A nanobody against a DUF1018 domain-containing protein

The site on this DUF1018 domain-containing protein from Bacteroidota posed a problem of mixed chemistry. Along its helices and C-terminal tail, aromatic rings and leucines lay among lysines and glutamate. A binder had to cover the nonpolar surface without stranding the charged groups, or the exposed backbone, away from water and hydrogen-bond partners.

Target sequence: MSITKQQNSILHGLLSANRLMDQKETLVQTFTAGRSKSSKDLTFQEAGELITHLKAIDSGHKMRRKIIKLAHEMGWKQPGGKIDLHAIDTWCLTYGFGKKRLNQYTNQELPKLVTQFENGPYKHYLHNF

Starting nanobody: QVQLVESGGGLVQAGDSLRLSCAASGRTYSIKKLGWFRQAPGKERERVASILTSSGTTDYADSVKGRFTISRDNAKRTLYLQMNTLKPEDTAVYYCAAKDSDNKIYWGQGTQVTVSS

Co-folded model of the target and the binder:
């Protein structure tokens, strides 16, 4: 059974949304156990496994971007308005439950970190005029 | 640089609704937060509700959550506070406030709201 049209659409959407299009051939090669670099050669099961893998990556990127968006709204910016990623990492290292940089949290850990940021610094920012 | 004028206060019965308005003029393009505060006799001024101009995210004091709604009309440069299910403890002078990108706070003159039992 070959990759479906729906699976192919989902696969390309996830690759594009996560800036992974340049890695598509490598990912397909991995999930076909070296058989092919072409997504059209994925089986239904192989495509499902690759999509599951990409959804986990997508979920992690979305949670990190949420923290970044909230910090930017709070004014955690460098001169010139660019997001201050160092300030976010400092908060994570100092107060984050895992005491590590934002990019070092696993997908299993990220929901708790998002909640901690929302209920801590972001809630304080909203409450104070 | 920013002028705020409240209106809509008055005397109402407990359980009634009232809508306050705040007309903003001047250099409003730099305003990052808008809010409503109130001060009852003998008490400190307290924040009632606020809204971020960038995202529209709102925040409310616990005492008014579910009863009051802050909103704005960007075209009219007007901030609103819809106050439902009013209680005598809501009696206060209500102030409109704006905070600019330099963290300077501008205040309106206030409008009296009196809720009788």
């Amino acid at each position: 059974m070959s990759i479906t049209k729906q699976q192919n659409s989902i696969l390309h959407g996830l690759l594009s949304a996560n800036r992974l299009m340049d890695q598509k051939e490598t990912l397909v090669q991995t999930f076909t156990a070296g058989r092919s670099k072409s997504s059209k050669d994925l089986t239904f099961q192989e495509a499902g496994e690759l999509i599951t893998h990409l959804k986990a990556i997508d979920s992690g990127h979305k949670m990190r971007r949420k923290i970044i968006k909230l910090a930017h709204e709070m004014g955690w910016k460098q001169p010139g308005g660019k997001i201050d990623l160092h300030a976010i990492d400092t908060w994570c290292l100092t107060y984050g439950f895992g005491k590590k940089r934002l990019n070092q949290y696993t997908n299993q850990e990220l929901p708790k970190l998002v909640t901690q940021f929302e209920n801590g610094p972001y809630k304080h920012y909203l409450h104070n005029f | 640089q920013v002028q705020l004028v409240e209106s809509g206060g008055g005397l109402v019965q407990a359980g009634d609704s009232l809508r306050l308005s705040c007309a903003a003029s001047g250099r409003t393009y730099s305003i990052k937060k808008l809010g409503w505060f109130r001060q009852a006799p003998g008490k400190e001024r307290e924040r009632v509700a606020s809204i971020l101009t960038s995202s529209g995210t709102t925040d409310y004091a616990d005492s008014v959550k579910g009863r009051f709604t802050i909103s704005r009309d960007n075209a009219k440069r007007t901030l609103y506070l819809q106050m439902n299910t009013l209680k005598p403890e809501d009696t206060a002078v209500y102030y409109c406030a704006a905070k600019d990108s330099d963290n300077k706070i501008y205040w309106g003159q206030g409008t009296q709201v009196t809720v009788s039992s």

All structures, and all verdicts on whether binding rose, fell or held, came from computation rather than measurement. Residues are numbered sequentially along each chain, not by an antibody scheme.

At the start, the binder's F37, S50, A97, K99 and I105 surrounded the target's terminal F129. The binder's K33 hydrogen-bonded to the backbone of the target's Y125 and N128, while its R47 and D59 bonded to the target's H127. Each trial altered the reference, the best design up to that point.

Trial 1 substituted L to G at position 52 and T to S at position 57, both in CDR2. L52 had rested on the target's Y125 and L126, and T57 on L126. In the prediction, the pair seemed to hurt binding. No reliable placement emerged, possibly because this design depended on the nonpolar surface removed.

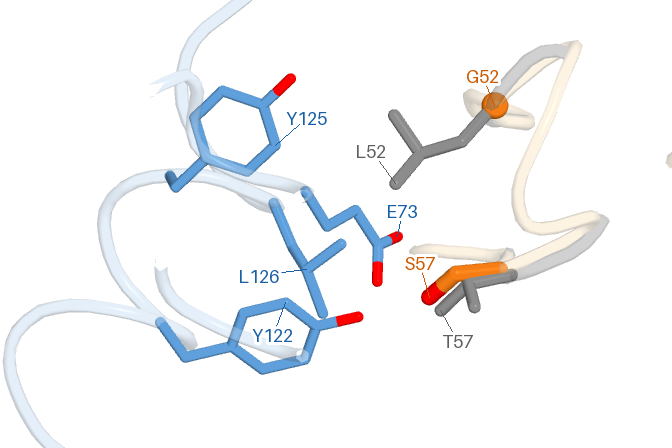
L to G at position 52 and T to S at position 57, overlaid on the reference near the target's Y125 and L126, with old side chains gray, new ones orange and target residues blue. Here and below, any dashes link polar atoms that lie close in one sampled model; the discussion ignores those that don't recur across predictions.

Trial 2 made L to D at position 34 in CDR1 and A to P at position 98 in CDR3. Both old residues had only grazed the target's F129. The substitutions were expected to weaken the complex, and its arrangement was uncertain. Position 34 usually faces a nanobody's core, where a charge is costly, and proline may have strained the base of CDR3.

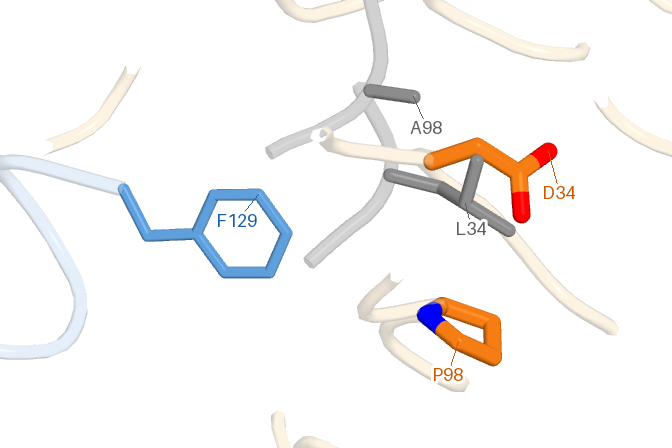
L to D at position 34 and A to P at position 98, with the target's F129.

Trial 3 introduced S to F at position 50 and S to L at position 55 in CDR2. S50 had lain against the target's F129, and S55 had brushed E73. The variant was predicted to bind more tightly and became the reference. F50 spread across the target's L126, H127, N128 and F129, while L55 made only glancing contacts. Greater nonpolar coverage probably outweighed the loss of the binder's R47 bond to the H127 backbone.

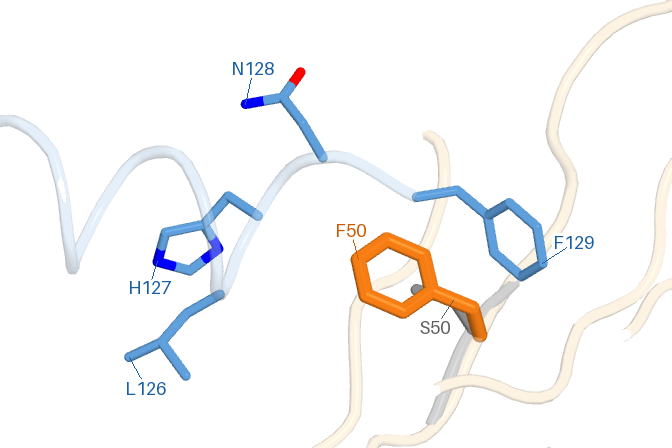
S to F at position 50, with the target's L126, H127, N128 and F129.

Trial 4 made L to G at position 52 and L to S at position 55. L52 had leaned on the target's Y125, and L55 had skimmed E73, Y122 and L126. The pair seemed not to matter for computed binding, so the reference stood. The binder shifted, and S55 met the target's L70 and hydrogen-bonded to Y122, but the binder's K99 lost its bond to the F129 backbone. Gains and losses apparently cancelled.

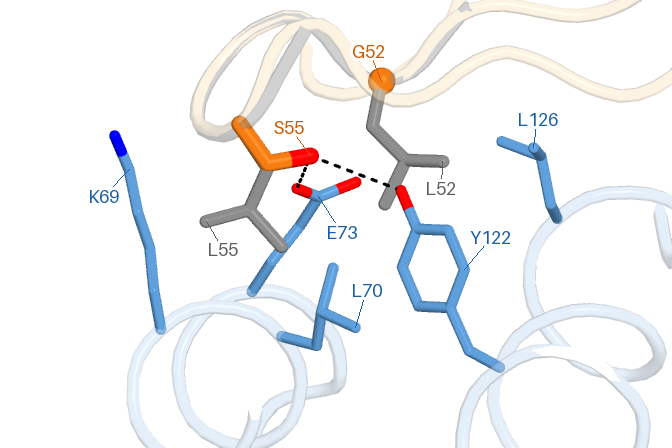
L to S at position 55 and L to G at position 52, with the target's L70, E73, Y122 and L126.

Trial 5 changed the same leucines, one against the target's Y125 and the other near E73, by L to I at position 52 and L to Y at position 55. This was expected to leave the complex about as stable, and was not kept. I52 reached the target's Y125 and L126, and Y55 hydrogen-bonded to E73. That bond may only have repaid the cost of displacing water.

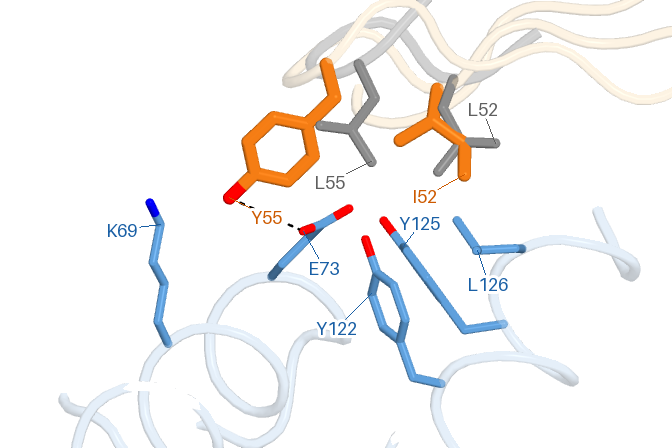
L to I at position 52 and L to Y at position 55, with the target's E73, Y125 and L126.

Trial 6 made G to N at position 35 in CDR1 and S to D at position 54 in CDR2. G35 had bordered the target's F129, and S54 had lightly touched E73. The variant was predicted to bind far less tightly, and no dependable model of the complex resulted. Asparagine may have crowded the space for F129, and aspartate may have repelled E73.

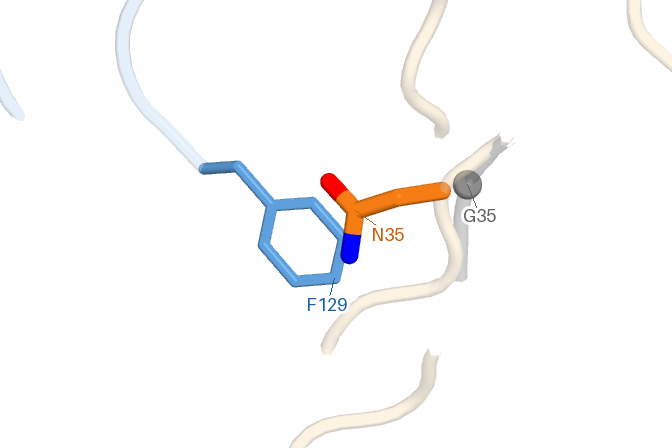
G to N at position 35, overlaid on the reference beside the target's F129.

Trial 7 substituted F to I at position 50 and K to R at position 99 in CDR3. F50 had spanned the target's L126 to F129, and K99 had touched F129 and bonded to its backbone. The pair seemed to help predicted binding and was carried forward. I50 touched only F129, R99 kept the lysine's contacts, and the backbone of the binder's S54 gained a hydrogen bond to the target's E73. The smaller isoleucine perhaps let CDR2 settle closer, though its effect was not isolated.

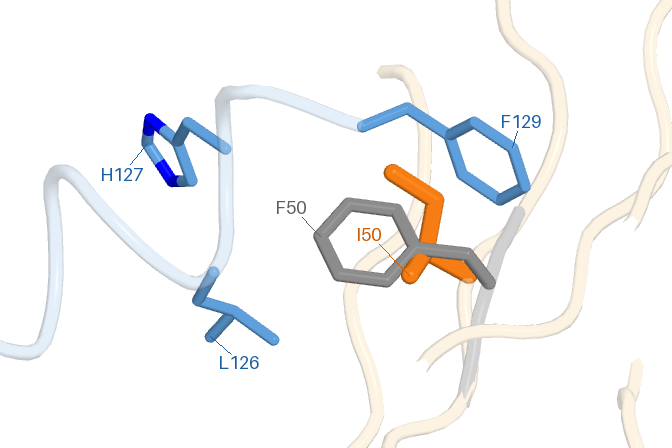
F to I at position 50, with the target's L126, H127 and F129.

Trial 8 made L to G at position 52 and S to L at position 54. L52 now lay against the target's E73, Y122, Y125 and L126, and S54 bonded to E73. The substitutions were expected to strengthen the complex and entered the reference. G52 made little contact, but L54 covered the target's K69 and L70, and the binder's K32 reached E73 and hydrogen-bonded to Y125. Removing the side chain at 52 may have made room for these neighbors.

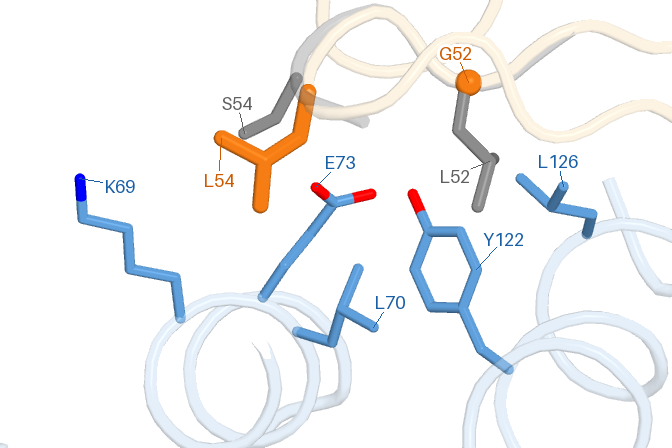
L to G at position 52 and S to L at position 54, with the target's K69, L70, E73, Y122 and L126.

Trial 9 introduced G to Y at position 35, at the edge of the target's F129, and L to H at position 54, where leucine had covered K69 and L70. The variant was predicted to bind far less tightly and could not be placed with confidence. Tyrosine plausibly took the space F129 needed, although histidine may have contributed.

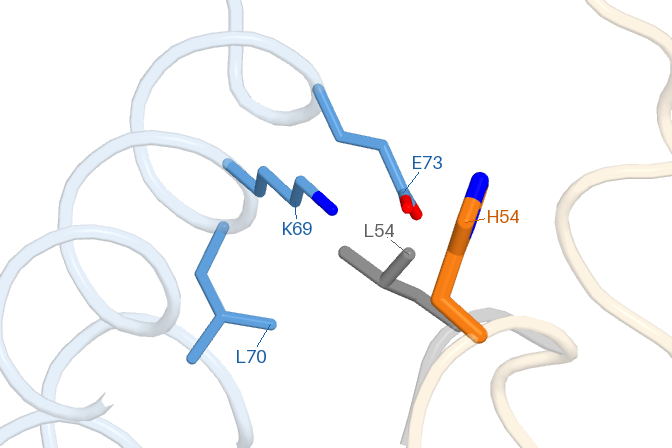
L to H at position 54, overlaid on the reference near the target's K69, L70 and E73.

Trial 10 made L to W at position 55 and A to R at position 98. L55 had rested on the target's L70, and A98 had grazed F129. In the model, the pair seemed to hurt binding. W55 reached the target's K66 as well as L70, R98 gained nothing, and the binder's K32 lost its bond to Y125. Either larger side chain could have nudged the loops out of place.

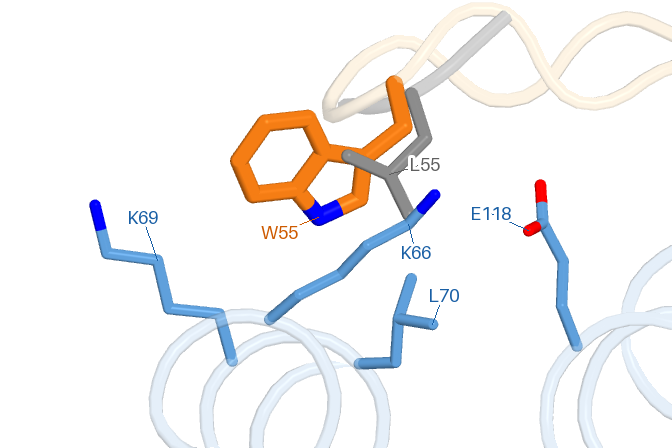
L to W at position 55, with the target's K66, K69 and L70.

Trial 11 substituted G to S at position 35, beside the target's F129, and I to V at position 50, where isoleucine had touched L126 and F129. This was expected to weaken the complex. S35 pressed on F129, V50 kept the same partners, and the binder's D59 lost nonpolar contact with the target's H127. Even serine may have intruded on the ring, or valine may have filled its space less well.

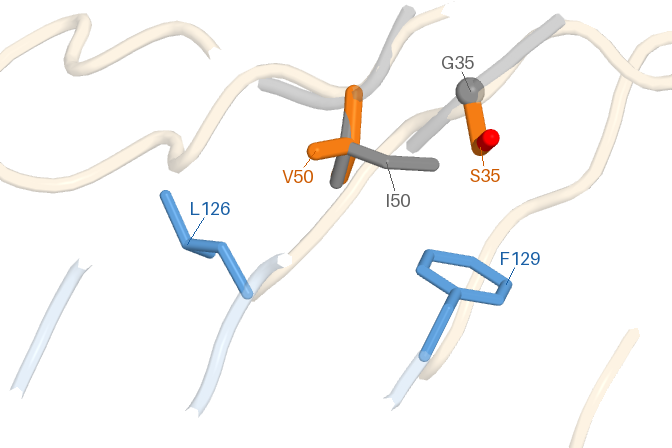
I to V at position 50 and G to S at position 35, with the target's L126 and F129.

Trial 12 made L to S at position 54, T to S at position 57 and R to K at position 99. L54 had covered the target's K69 and L70, T57 had bonded to E118 and touched Y122 and L126, and R99 had held the F129 backbone. The variant was predicted to bind more tightly and became the reference. S54 bonded to the target's E73 through both side chain and backbone, joined by the backbone of the binder's T53. S57 kept only Y122, and K99 retained the F129 bond. Satisfying the glutamate was a likely gain, though the three substitutions were not separated.

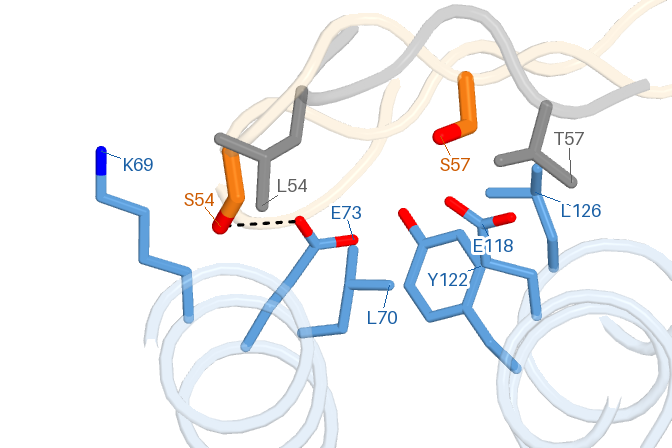
L to S at position 54 and T to S at position 57, with the target's K69, E73, E118 and Y122.

Trial 13 made G to L at position 52 and S to T at position 57. G52 had skimmed the target's E73, Y122 and L126, and S57 had lain on Y122. The pair seemed to hurt computed binding greatly. L52 contacted the target's E73, Y122, Y125 and L126, and T57 bonded to Y122, but the binder's R47 lost H127 and its K32 lost Y125. The added bulk may have propped the surfaces apart. The small residues disfavored in trial 1 were thus preferred once the binder carried I50 and L55.

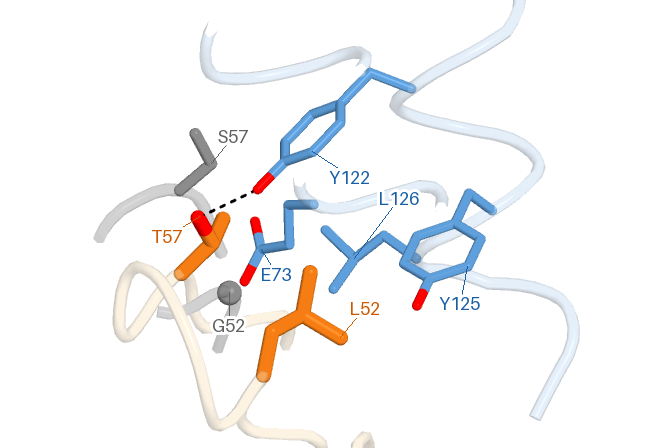
G to L at position 52 and S to T at position 57, with the target's E73, Y122, Y125 and L126.

Trial 14 introduced G to P at position 52, L to F at position 55 and S to L at position 57. G52 had been near the target's L126, L55 on K66 and L70, and S57 on Y122. The substitutions were expected to weaken the complex severely. P52 met the target's L126, F55 spread over K69, L70, E73 and Y122, and L57 reached E118. However, the binder's T53 lost its bond to E73, suggesting that the bulkier, stiffer loop sat less well.

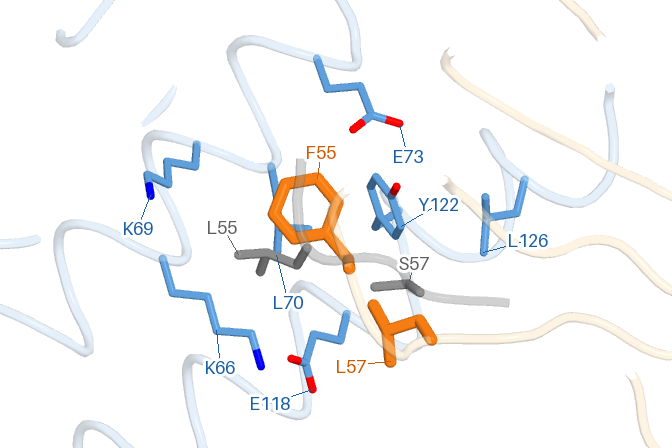
L to F at position 55 and S to L at position 57, with the target's K69, L70, E73, E118 and Y122.

Trial 15 made G to N at position 35, next to the target's F129, and L to F at position 55, where leucine had touched K66 and L70. The variant was predicted to bind far less tightly. F55 added the target's K69, and the binder's D59 gained a salt bridge to K123, but N35 pressed on F129 while the binder's I50 lost it. Asparagine probably displaced the ring, though F55 could share the blame.

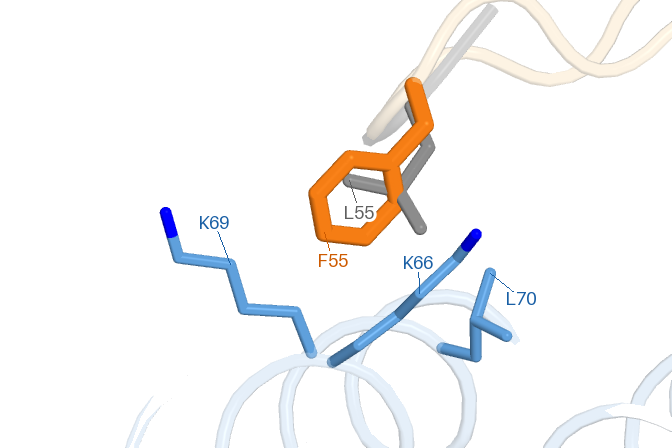
L to F at position 55, with the target's K66, K69 and L70.

Trial 16 substituted K to R at position 33 in CDR1 and D to S at position 59 in CDR2. K33 had bonded to the backbone of the target's Y125 and N128, and D59 had bonded to H127 and touched L126. The pair seemed to hurt predicted binding. R33 bonded to Y125 but not N128, S59 kept only L126, and the binder's T53 lost its bond to E73. The thinner hydrogen-bond network was a plausible cause.

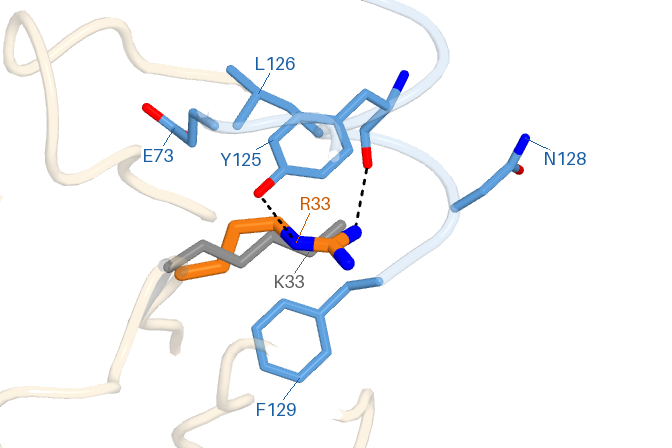
K to R at position 33, with the target's Y125, L126, N128 and F129.

Trial 17 made G to Y at position 52, A to W at position 98 and K to Y at position 99. G52 had skimmed the target's E73, Y122 and L126, A98 had bordered F129, and K99 had bonded to its backbone. The substitutions were expected to weaken the complex greatly, and no trustworthy arrangement was found. The rings probably overfilled the interface, and tyrosine removed a positive charge beside the target's C-terminus.

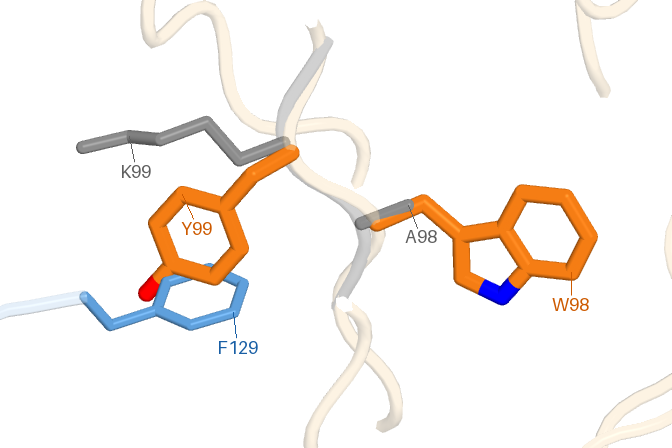
K to Y at position 99 and A to W at position 98, overlaid on the reference beside the target's F129.

The best design was that of trial 12, which differed from the start by I50, G52, L55 and S57. It was predicted to bind far better than the start, with moderate confidence in the modelled interface.

Final nanobody: QVQLVESGGGLVQAGDSLRLSCAASGRTYSIKKLGWFRQAPGKERERVAIIGTSLGSTDYADSVKGRFTISRDNAKRTLYLQMNTLKPEDTAVYYCAAKDSDNKIYWGQGTQVTVSS

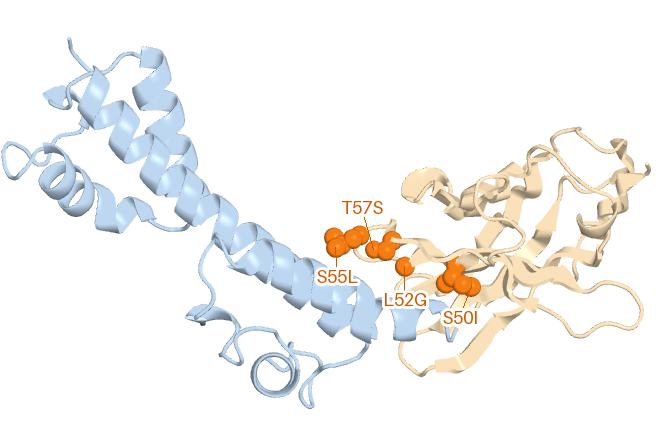
The whole final complex, with the target pale blue, the binder pale orange and side chains that differ from the start as orange spheres.

The predictions favored enclosing the target's F129 with the binder's nonpolar F37, I50, A97 and I105, with lysine or arginine at 99 bonding to its backbone. Around this pocket they favored K33 for the target's tail backbone, and R47 and D59 for its H127. Along the helices they favored leucine at 55 over the target's K66 and L70, and hydrogen-bond donors at 53 and 54 for its E73. Glycine at 52 and serine at 57 were preferred, but only alongside suitable neighbors.

Every variant that replaced the binder's G35 or A98 fared worse, although other substitutions always accompanied these. The predictions also argued against an acid facing the target's E73 and, once CDR2 had settled, against extra bulk at 52, 55 and 57, where new contacts repeatedly came at the expense of existing ones.